Target, a Plantibacter protein annotated as "Bacteriocin-protection, YdeI or OmpD-Associated" (possibly a single domain of it): MGRHADVGAAPLSATGTVVRLRPDLEEAIDDAGRLSFFRGLPNSAQRELAMWVERSDDAHRDARIEAVIELLAQRAVELRTAAPARTAGGQRR

Starting binder, a nanobody (VHH): QLQLVESGGGLVQAGGSMRLSCAASRNIVLPTRGWHRQAPGKQRELVAKIFLRFPSYADSVKGRFTISRDNTKNTVYLQMNSLKVEDTAVYYCAAYSNDLNESYWGQGTQVTVSS

The two are predicted to dock like this:
């Protein structure tokens, strides 16, 4: 764990605490191929997404999980297509 | 009952800037807030939305418009820069409840961009 993450795994957070995900959310993100991208978000953003899913009614939990996955897909595309010449500070969130 | 009230619209010259605001009448947090617009004779189209802290934009406004939110004021903003005549429309703010599959809409504010 700490070996392959010998850099700070929390890119914009000083906490160093890994945001815990319940298994169904984590597995859904991983199955979509987005777990690495999710873990690259600031810890506060990871926590906000996770807490939003956890506050759902049981009947709507799957819809919230899918909304998170769709968000991650959109953000990944946006970062790949961001125009560096126009927004040189594209590392801002 | 949740109400959304837009403000900040009006007349502006092309190349100018304008900021729209959308205040919610109740202190509730909805995960997704957005701005749509409808030009005369056209269908209403999504302009920008913000899901929690994550904004997204229609291609036609990327780089010119910025959506932001202030949860302490229950308000979202649309900063519009480098305005074009094609941006002329009634702008509606929206809030979305994923759980209830419901959307809430403001009454709209006219933005007119003159050449």
């Amino acid at each position: 764990m700490g070996r392959h993450a010998d850099v700070g795994a929390a890119p914009l957070s000083a906490t160093g605490t890994v945001v815990r995900l319940r298994p169904d959310l984590e597995e859904a993100i991983d199955d979509a191929g987005r777990l690495s991208f999710f873990r690259g978000l600031p810890n506060s953003a990871q926590r906000e997404l996770a807490m939003w899913v956890e506050r759902s009614d049981d009947a709507h939990r799957d819809a919230r999980i899918e909304a998170v996955i769709e968000l991650l897909a959109q953000r990944a595309v946006e970062l790949r297509t961001a125009a560096p010449a126009r927004t040189a500070g594209g590392q801002r969130r | 009952q949740l109400q959304l009230v837009e403000s900040g619209g009006g007349l502006v010259q092309a190349g100018g800037s304008m900021r729209l605001s959308c205040a919610a009448s109740r202190n509730i947090v909805l995960p997704t807030r957005g701005w749509h617009r409808q030009a005369p004779g056209k269908q209403r189209e999504l302009v920008a939305k913000i899901f929690l802290r994550f904004p997204s934009y229609a291609d036609s406004v990327k780089g010119r418009f910025t959506i932001s939110r202030d949860n302490t004021k229950n308000t979202v903003y649309l900063q519009m820069n480098s305005l074009k005549v094609e941006d002329t429309a009634v702008y509606y703010c929206a809030a979305y409840s994923n759980d209830l599959n419901e959307s809430y809409w403001g009454q709209g504010t006219q933005v007119t961009v003159s050449s």

The site is a helical surface where the target's Trp52, Leu49, Ala67 and Leu71 form a hydrophobic patch, bordered by Glu48, His60, Arg64 and Arg75. Numbering runs sequentially along each chain and follows no antibody scheme.

The binder's CDR2 covers the patch with Phe51, Leu52 and Phe54, while its Arg53 pairs with target Glu48. Pro31 in CDR1 rests against target Trp52, and Asp99 in CDR3 meets target His60 and forms a salt bridge with Arg64. All structures and binding outcomes here are model predictions, and experiments might show something different.

## Design 1: Leu52 to Tyr

Changing the binder's Leu52 to Tyr is predicted to be deleterious relative to the start. The leucine lies against target Glu48, Leu49 and Trp52, and a longer ring with a polar tip may not fit that space. The variant cannot be placed reliably on the target, so its contacts are unknown.

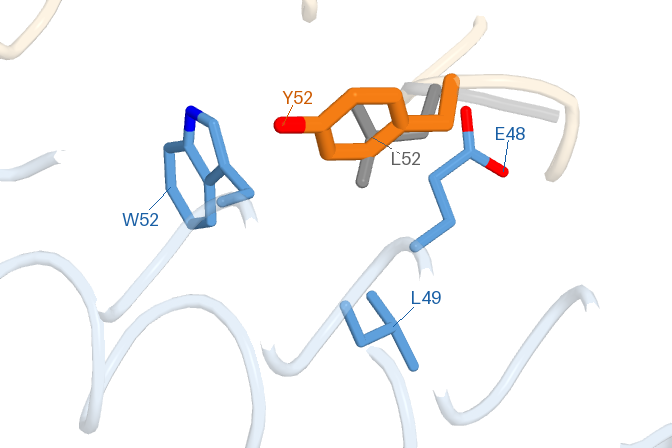
Leu52 to Tyr, overlaid on the earlier pose, with the old side chain in gray, the new one in orange and target Glu48, Leu49 and Trp52 in blue. In every panel, a dashed line is a polar contact in that particular model; some don't hold up in repeat predictions, and the text doesn't count them.

## Design 2: Phe51 to Trp, Pro55 to Asp

With Phe51 to Trp and Pro55 to Asp, the nanobody is expected to be a weaker binder than the start. Phe51 sits against target Trp52 and Leu71, whereas Pro55 only grazes target Arg75 and Glu78. No dependable pose emerges. The larger ring may crowd the patch, or losing proline may loosen CDR2, but the effects cannot be separated.

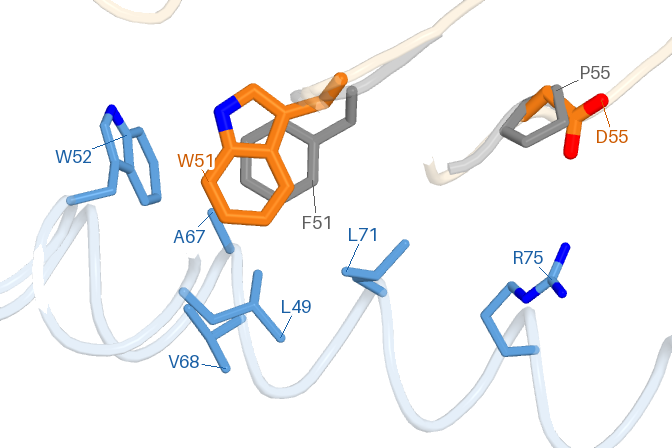
Phe51 to Trp and Pro55 to Asp, overlaid on the earlier pose near target Trp52, Leu71 and Arg75.

## Design 3: Phe51 to Thr

On its own, Phe51 to Thr is predicted to be deleterious. The binding geometry is uncertain, but a short, partly polar side chain probably cannot span target Trp52 and Leu71 as the phenyl ring does. The start remains the best design so far.

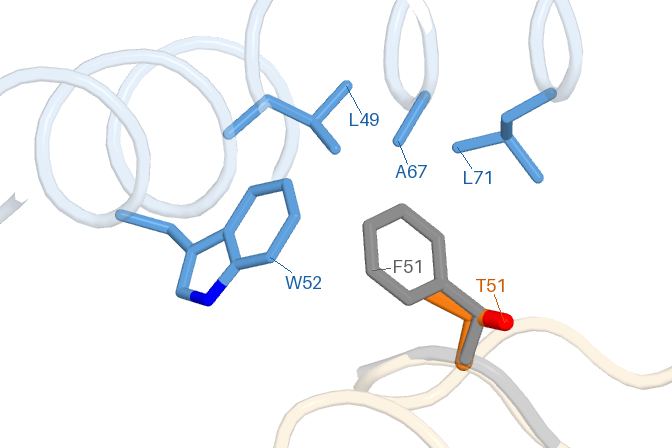
Phe51 to Thr, overlaid on the earlier pose beside target Leu49, Trp52, Ala67 and Leu71.

## Design 4: Leu52 to Asn, Arg53 to Asn

A design combining Leu52 to Asn with Arg53 to Asn is expected to be a weaker binder. The original pair covers target Ser44, Ala45, Glu48, Leu49 and Trp52, and where the asparagines would sit is unresolved. Putting a polar amide against the hydrophobic patch is a plausible cost, though neither edit is tested alone.

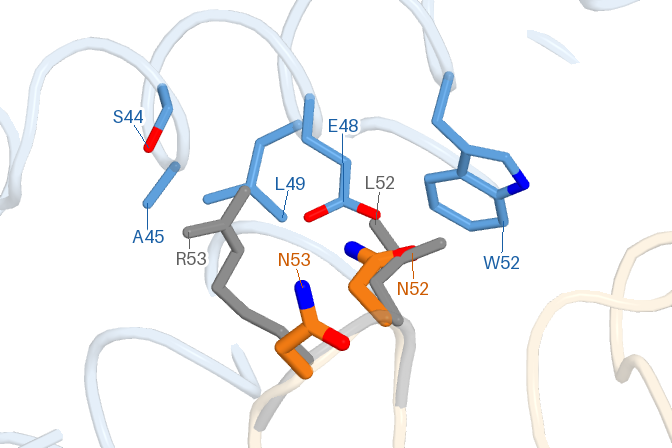
Leu52 to Asn and Arg53 to Asn, overlaid on the earlier pose near target Ser44, Glu48, Leu49 and Trp52.

## Design 5: Arg53 to Ser

Arg53 to Ser is predicted to be beneficial, making this the best design so far. The arginine touches target Ala45, hydrogen bonds to Ser44 and forms a salt bridge with Glu48. Serine trades these for hydrogen bonds to Glu48, involving both backbone and side chain. A compact polar residue may satisfy this carboxylate without the cost of immobilizing a long, flexible side chain. Ser53 is carried forward.

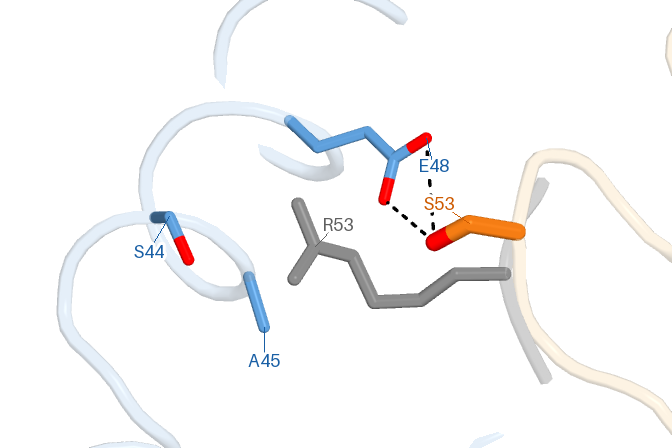
Arg53 to Ser beside target Ser44, Ala45 and Glu48.

## Design 6: Phe51 to Leu

Adding Phe51 to Leu to the Ser53 design is expected to give a weaker binder. Leucine still meets target Trp52 and Leu71 and also reaches Ala67. Elsewhere, binder Ser56 gains contact with target Gln74, while binder Phe54 loses target Arg75. These mixed changes do not readily explain the result, and Phe51 stays.

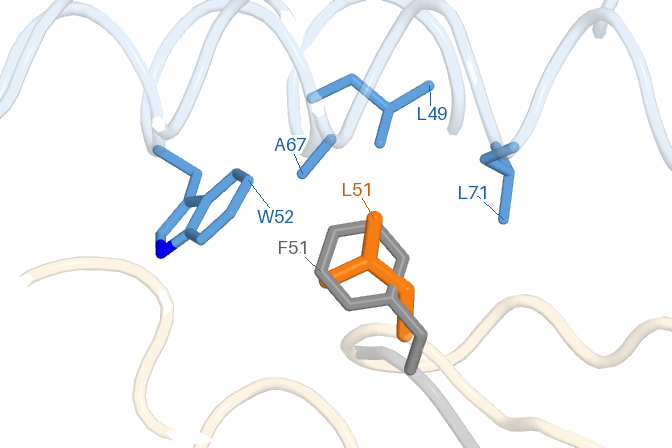
Phe51 to Leu among target Leu49, Trp52, Ala67 and Leu71.

## Design 7: Asn98 to Val

With Asn98 to Val in CDR3, the nanobody is expected to be a much stronger binder than the Ser53 design. Asparagine only brushes target Trp52 and Ala67, whereas valine nestles among Trp52, Ala63, Arg64 and Ala67. Binder Phe51 now reaches Ala67 too, and binder Lys49 hydrogen bonds to target Gln74.

An indole ring, alanine methyl groups and the aliphatic stem of an arginine offer a largely nonpolar surface, which probably suits valine better than an amide that must shed water. Val98 joins Ser53 in the best design so far.

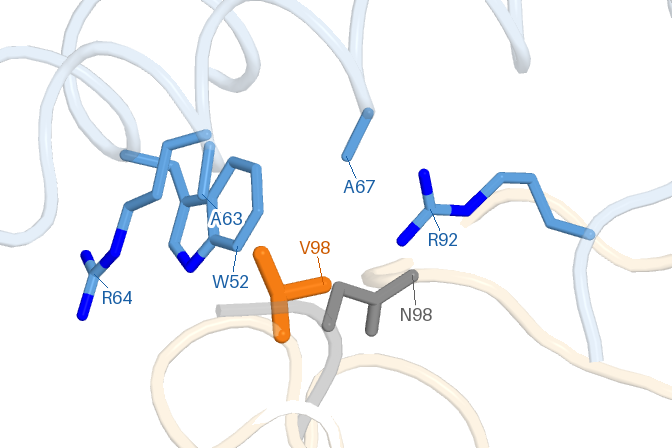
Asn98 to Val with target Trp52, Ala63, Arg64 and Ala67.

## Design 8: Pro31 to Ile, Asp99 to Gln

Together, Pro31 to Ile and Asp99 to Gln are predicted to be strongly deleterious, and neither is kept. Pro31 leans on target Trp52, while Asp99 contacts target His60 and pairs with Arg64. The variant has no trustworthy pose. Neutral glutamine cannot preserve the salt bridge, and isoleucine may reshape CDR1, so either edit or both could be responsible.

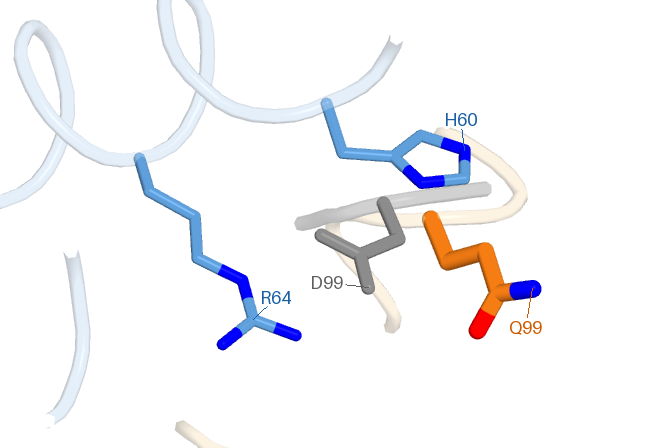
Asp99 to Gln, overlaid on the earlier pose next to target His60 and Arg64.

## Design 9: Phe54 to Leu

The CDR2 edit Phe54 to Leu is predicted to be neutral. The ring touches target Ala45, Leu49 and Leu71. Leucine retains only Leu49, which binder Phe51 now contacts as well. That adjustment may offset the smaller side chain, suggesting that position 54 can do without an aromatic ring. With no advantage to the edit, Phe54 is retained.

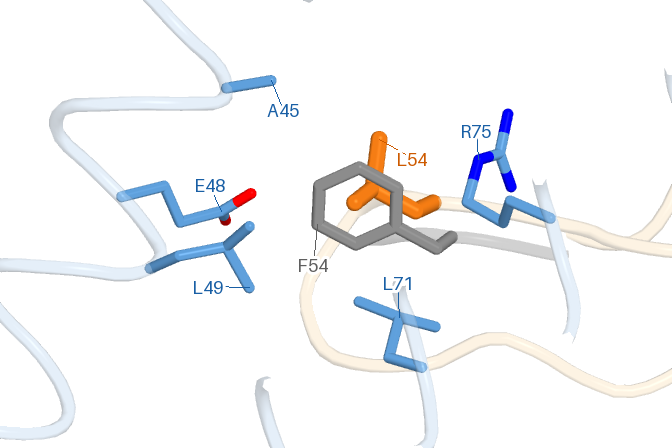
Phe54 to Leu near target Ala45, Leu49, Leu71 and Arg75.

## Design 10: Phe51 to Leu

Made with Val98 now in place, Phe51 to Leu is expected to yield a much weaker binder. Phenylalanine spans target Trp52, Ala67 and Leu71, but leucine holds only Leu71. The broad ring appears to link the two sides of the patch in a way that leucine does not in this background.

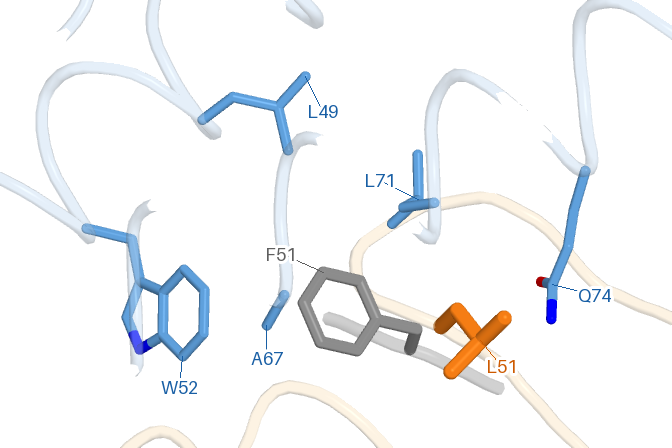
Phe51 to Leu with target Trp52, Ala67, Leu71 and Gln74.

## Design 11: Val29 to Asp, Asn101 to Ser

The pairing of Val29 to Asp in CDR1 and Asn101 to Ser in CDR3 is predicted to be beneficial. Valine hardly reaches target Trp52 and Arg64, while aspartate accepts a hydrogen bond from the former and makes a salt bridge with the latter. Position 101 has no lasting target contact before or after. The contacts point to Asp29, although the comparison does not isolate it. Both edits enter the best design so far.

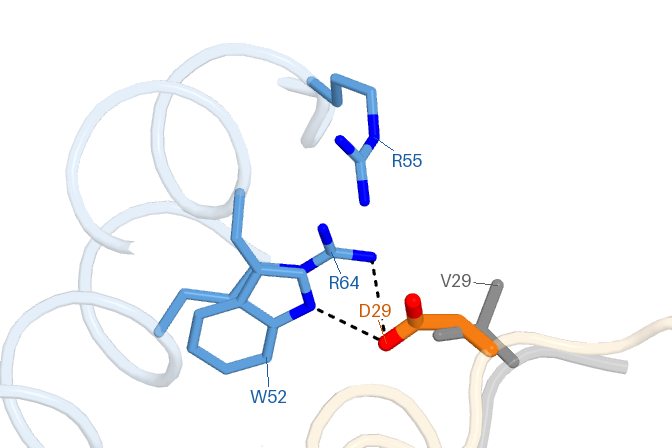
Val29 to Asp beside target Trp52, Arg55 and Arg64.

## Design 12: Asp29 to Tyr

After the edit Asp29 to Tyr, the nanobody is expected to be a weaker binder. The hydrogen bond to target Trp52 and the salt bridge with Arg64 disappear, leaving a glancing contact with Trp52. Since binder Ser101 is unchanged, this supports a role for the small, acidic side chain at position 29.

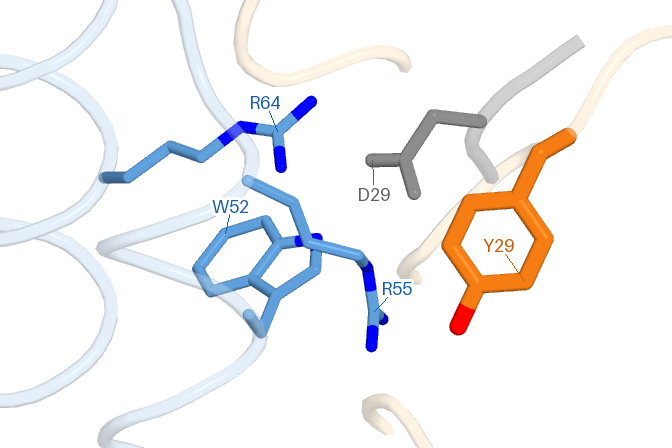
Asp29 to Tyr near target Trp52, Arg55 and Arg64.

## Design 13: Val98 to Thr

Val98 to Thr is predicted to be neutral, so valine stays. Threonine keeps target Trp52, Ala63 and Arg64 but lets go of Ala67. The two side chains are similar in size and both branch at the beta carbon, which suggests that shape matters more here than being entirely nonpolar.

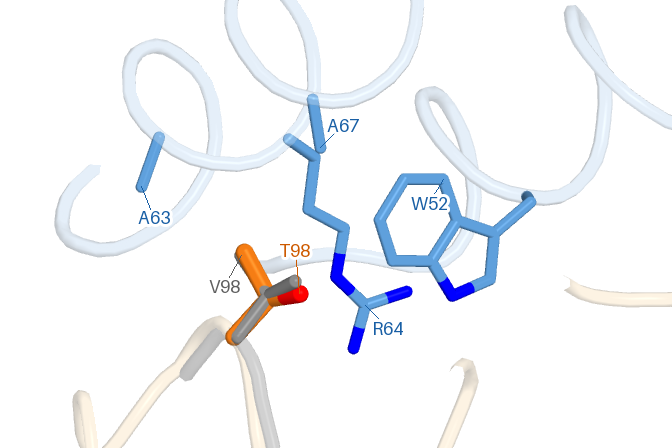
Val98 to Thr among target Trp52, Ala63, Arg64 and Ala67.

## Design 14: Phe51 to Leu

In the design that now includes Asp29 and Ser101, Phe51 to Leu is predicted to be strongly deleterious. Leucine again keeps target Leu71 while losing Trp52 and Ala67. The polar contacts available from CDR1 apparently cannot make up for poorer coverage of the patch.

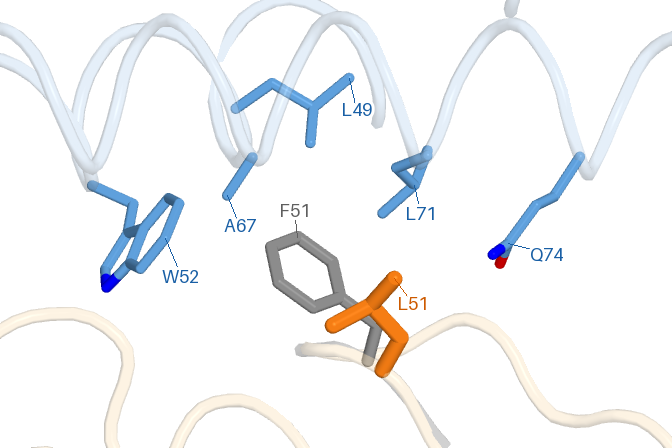
Phe51 to Leu beside target Leu49, Trp52, Ala67 and Leu71.

## Design 15: Asp29 to Gln, Val98 to Ala

The variant carrying Asp29 to Gln and Val98 to Ala is expected to be a far weaker binder than the best design so far. Glutamine preserves the hydrogen bond to target Trp52 and touches Arg64, but without a salt bridge. Alanine keeps target Trp52 and falls short of Ala63, Arg64 and Ala67. Lost charge pairing and an underfilled hollow may both contribute, in unknown shares.

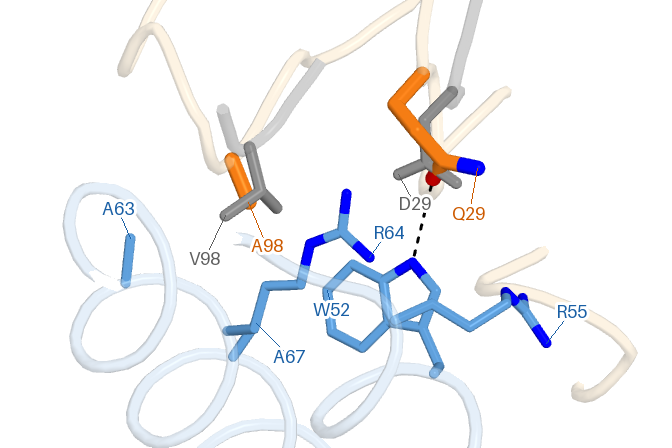
Asp29 to Gln and Val98 to Ala with target Trp52, Ala63, Arg64 and Ala67.

## Design 16: Leu52 to Ala

Changing binder Leu52 to Ala is predicted to be strongly deleterious. Leucine lies against target Glu48 and Trp52, while alanine reaches only Glu48. Binder Asp29 gains a salt bridge with target Arg55, and binder Phe51 picks up target Leu49, but these seem not to replace the hydrophobic contact with the tryptophan.

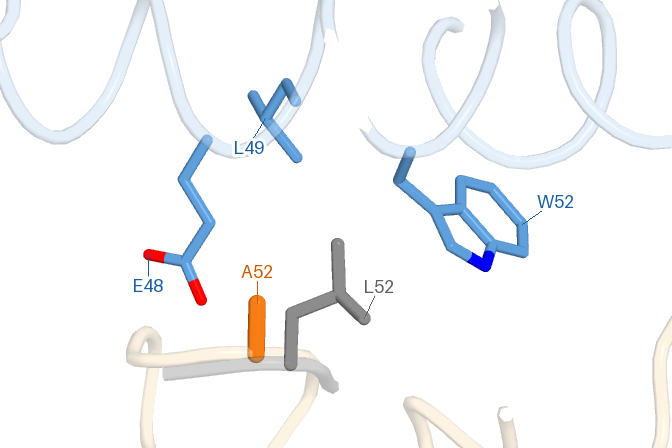
Leu52 to Ala next to target Glu48, Leu49 and Trp52.

## Final design and target preferences

The best design overall is design 11: QLQLVESGGGLVQAGGSMRLSCAASRNIDLPTRGWHRQAPGKQRELVAKIFLSFPSYADSVKGRFTISRDNTKNTVYLQMNSLKVEDTAVYYCAAYSVDLSESYWGQGTQVTVSS

It carries Val29 to Asp, Arg53 to Ser, Asn98 to Val and Asn101 to Ser. It is expected to be a much stronger binder than the start, and its interface is modelled with confidence.

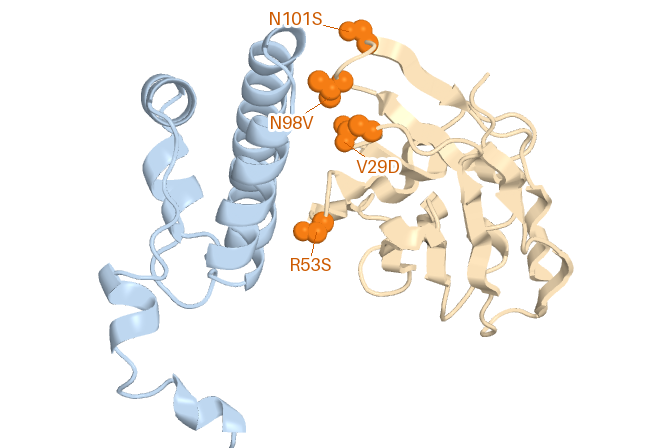
The whole final complex, with the target in pale blue, the binder in pale orange and the side chains that differ from the start as orange spheres.

The predictions favor a binder that surrounds target Trp52 using all three CDRs. On the binder, that means phenylalanine at 51, leucine at 52 and a small beta-branched residue, valine or threonine, at 98. Position 54 extends the hydrophobic cover to target Leu49 and accepts phenylalanine or leucine.

Around this core, they favor short polar side chains with a nearby partner: Ser53 for target Glu48, and Asp29 and Asp99 for target Arg64. Binder Pro31 rests on target Trp52, and Pro55 makes a backbone hydrogen bond to target Arg75. Both prolines and Asp99 are changed only in paired edits, so their individual importance is less certain.

The predictions argue against leucine or threonine at binder position 51, tyrosine or alanine at 52, and tyrosine at 29, and they prefer serine to arginine at 53 and valine to asparagine at 98. Paired edits also counsel caution with tryptophan at 51, asparagine at 52, alanine at 98 and removing the charge of either aspartate that faces target Arg64.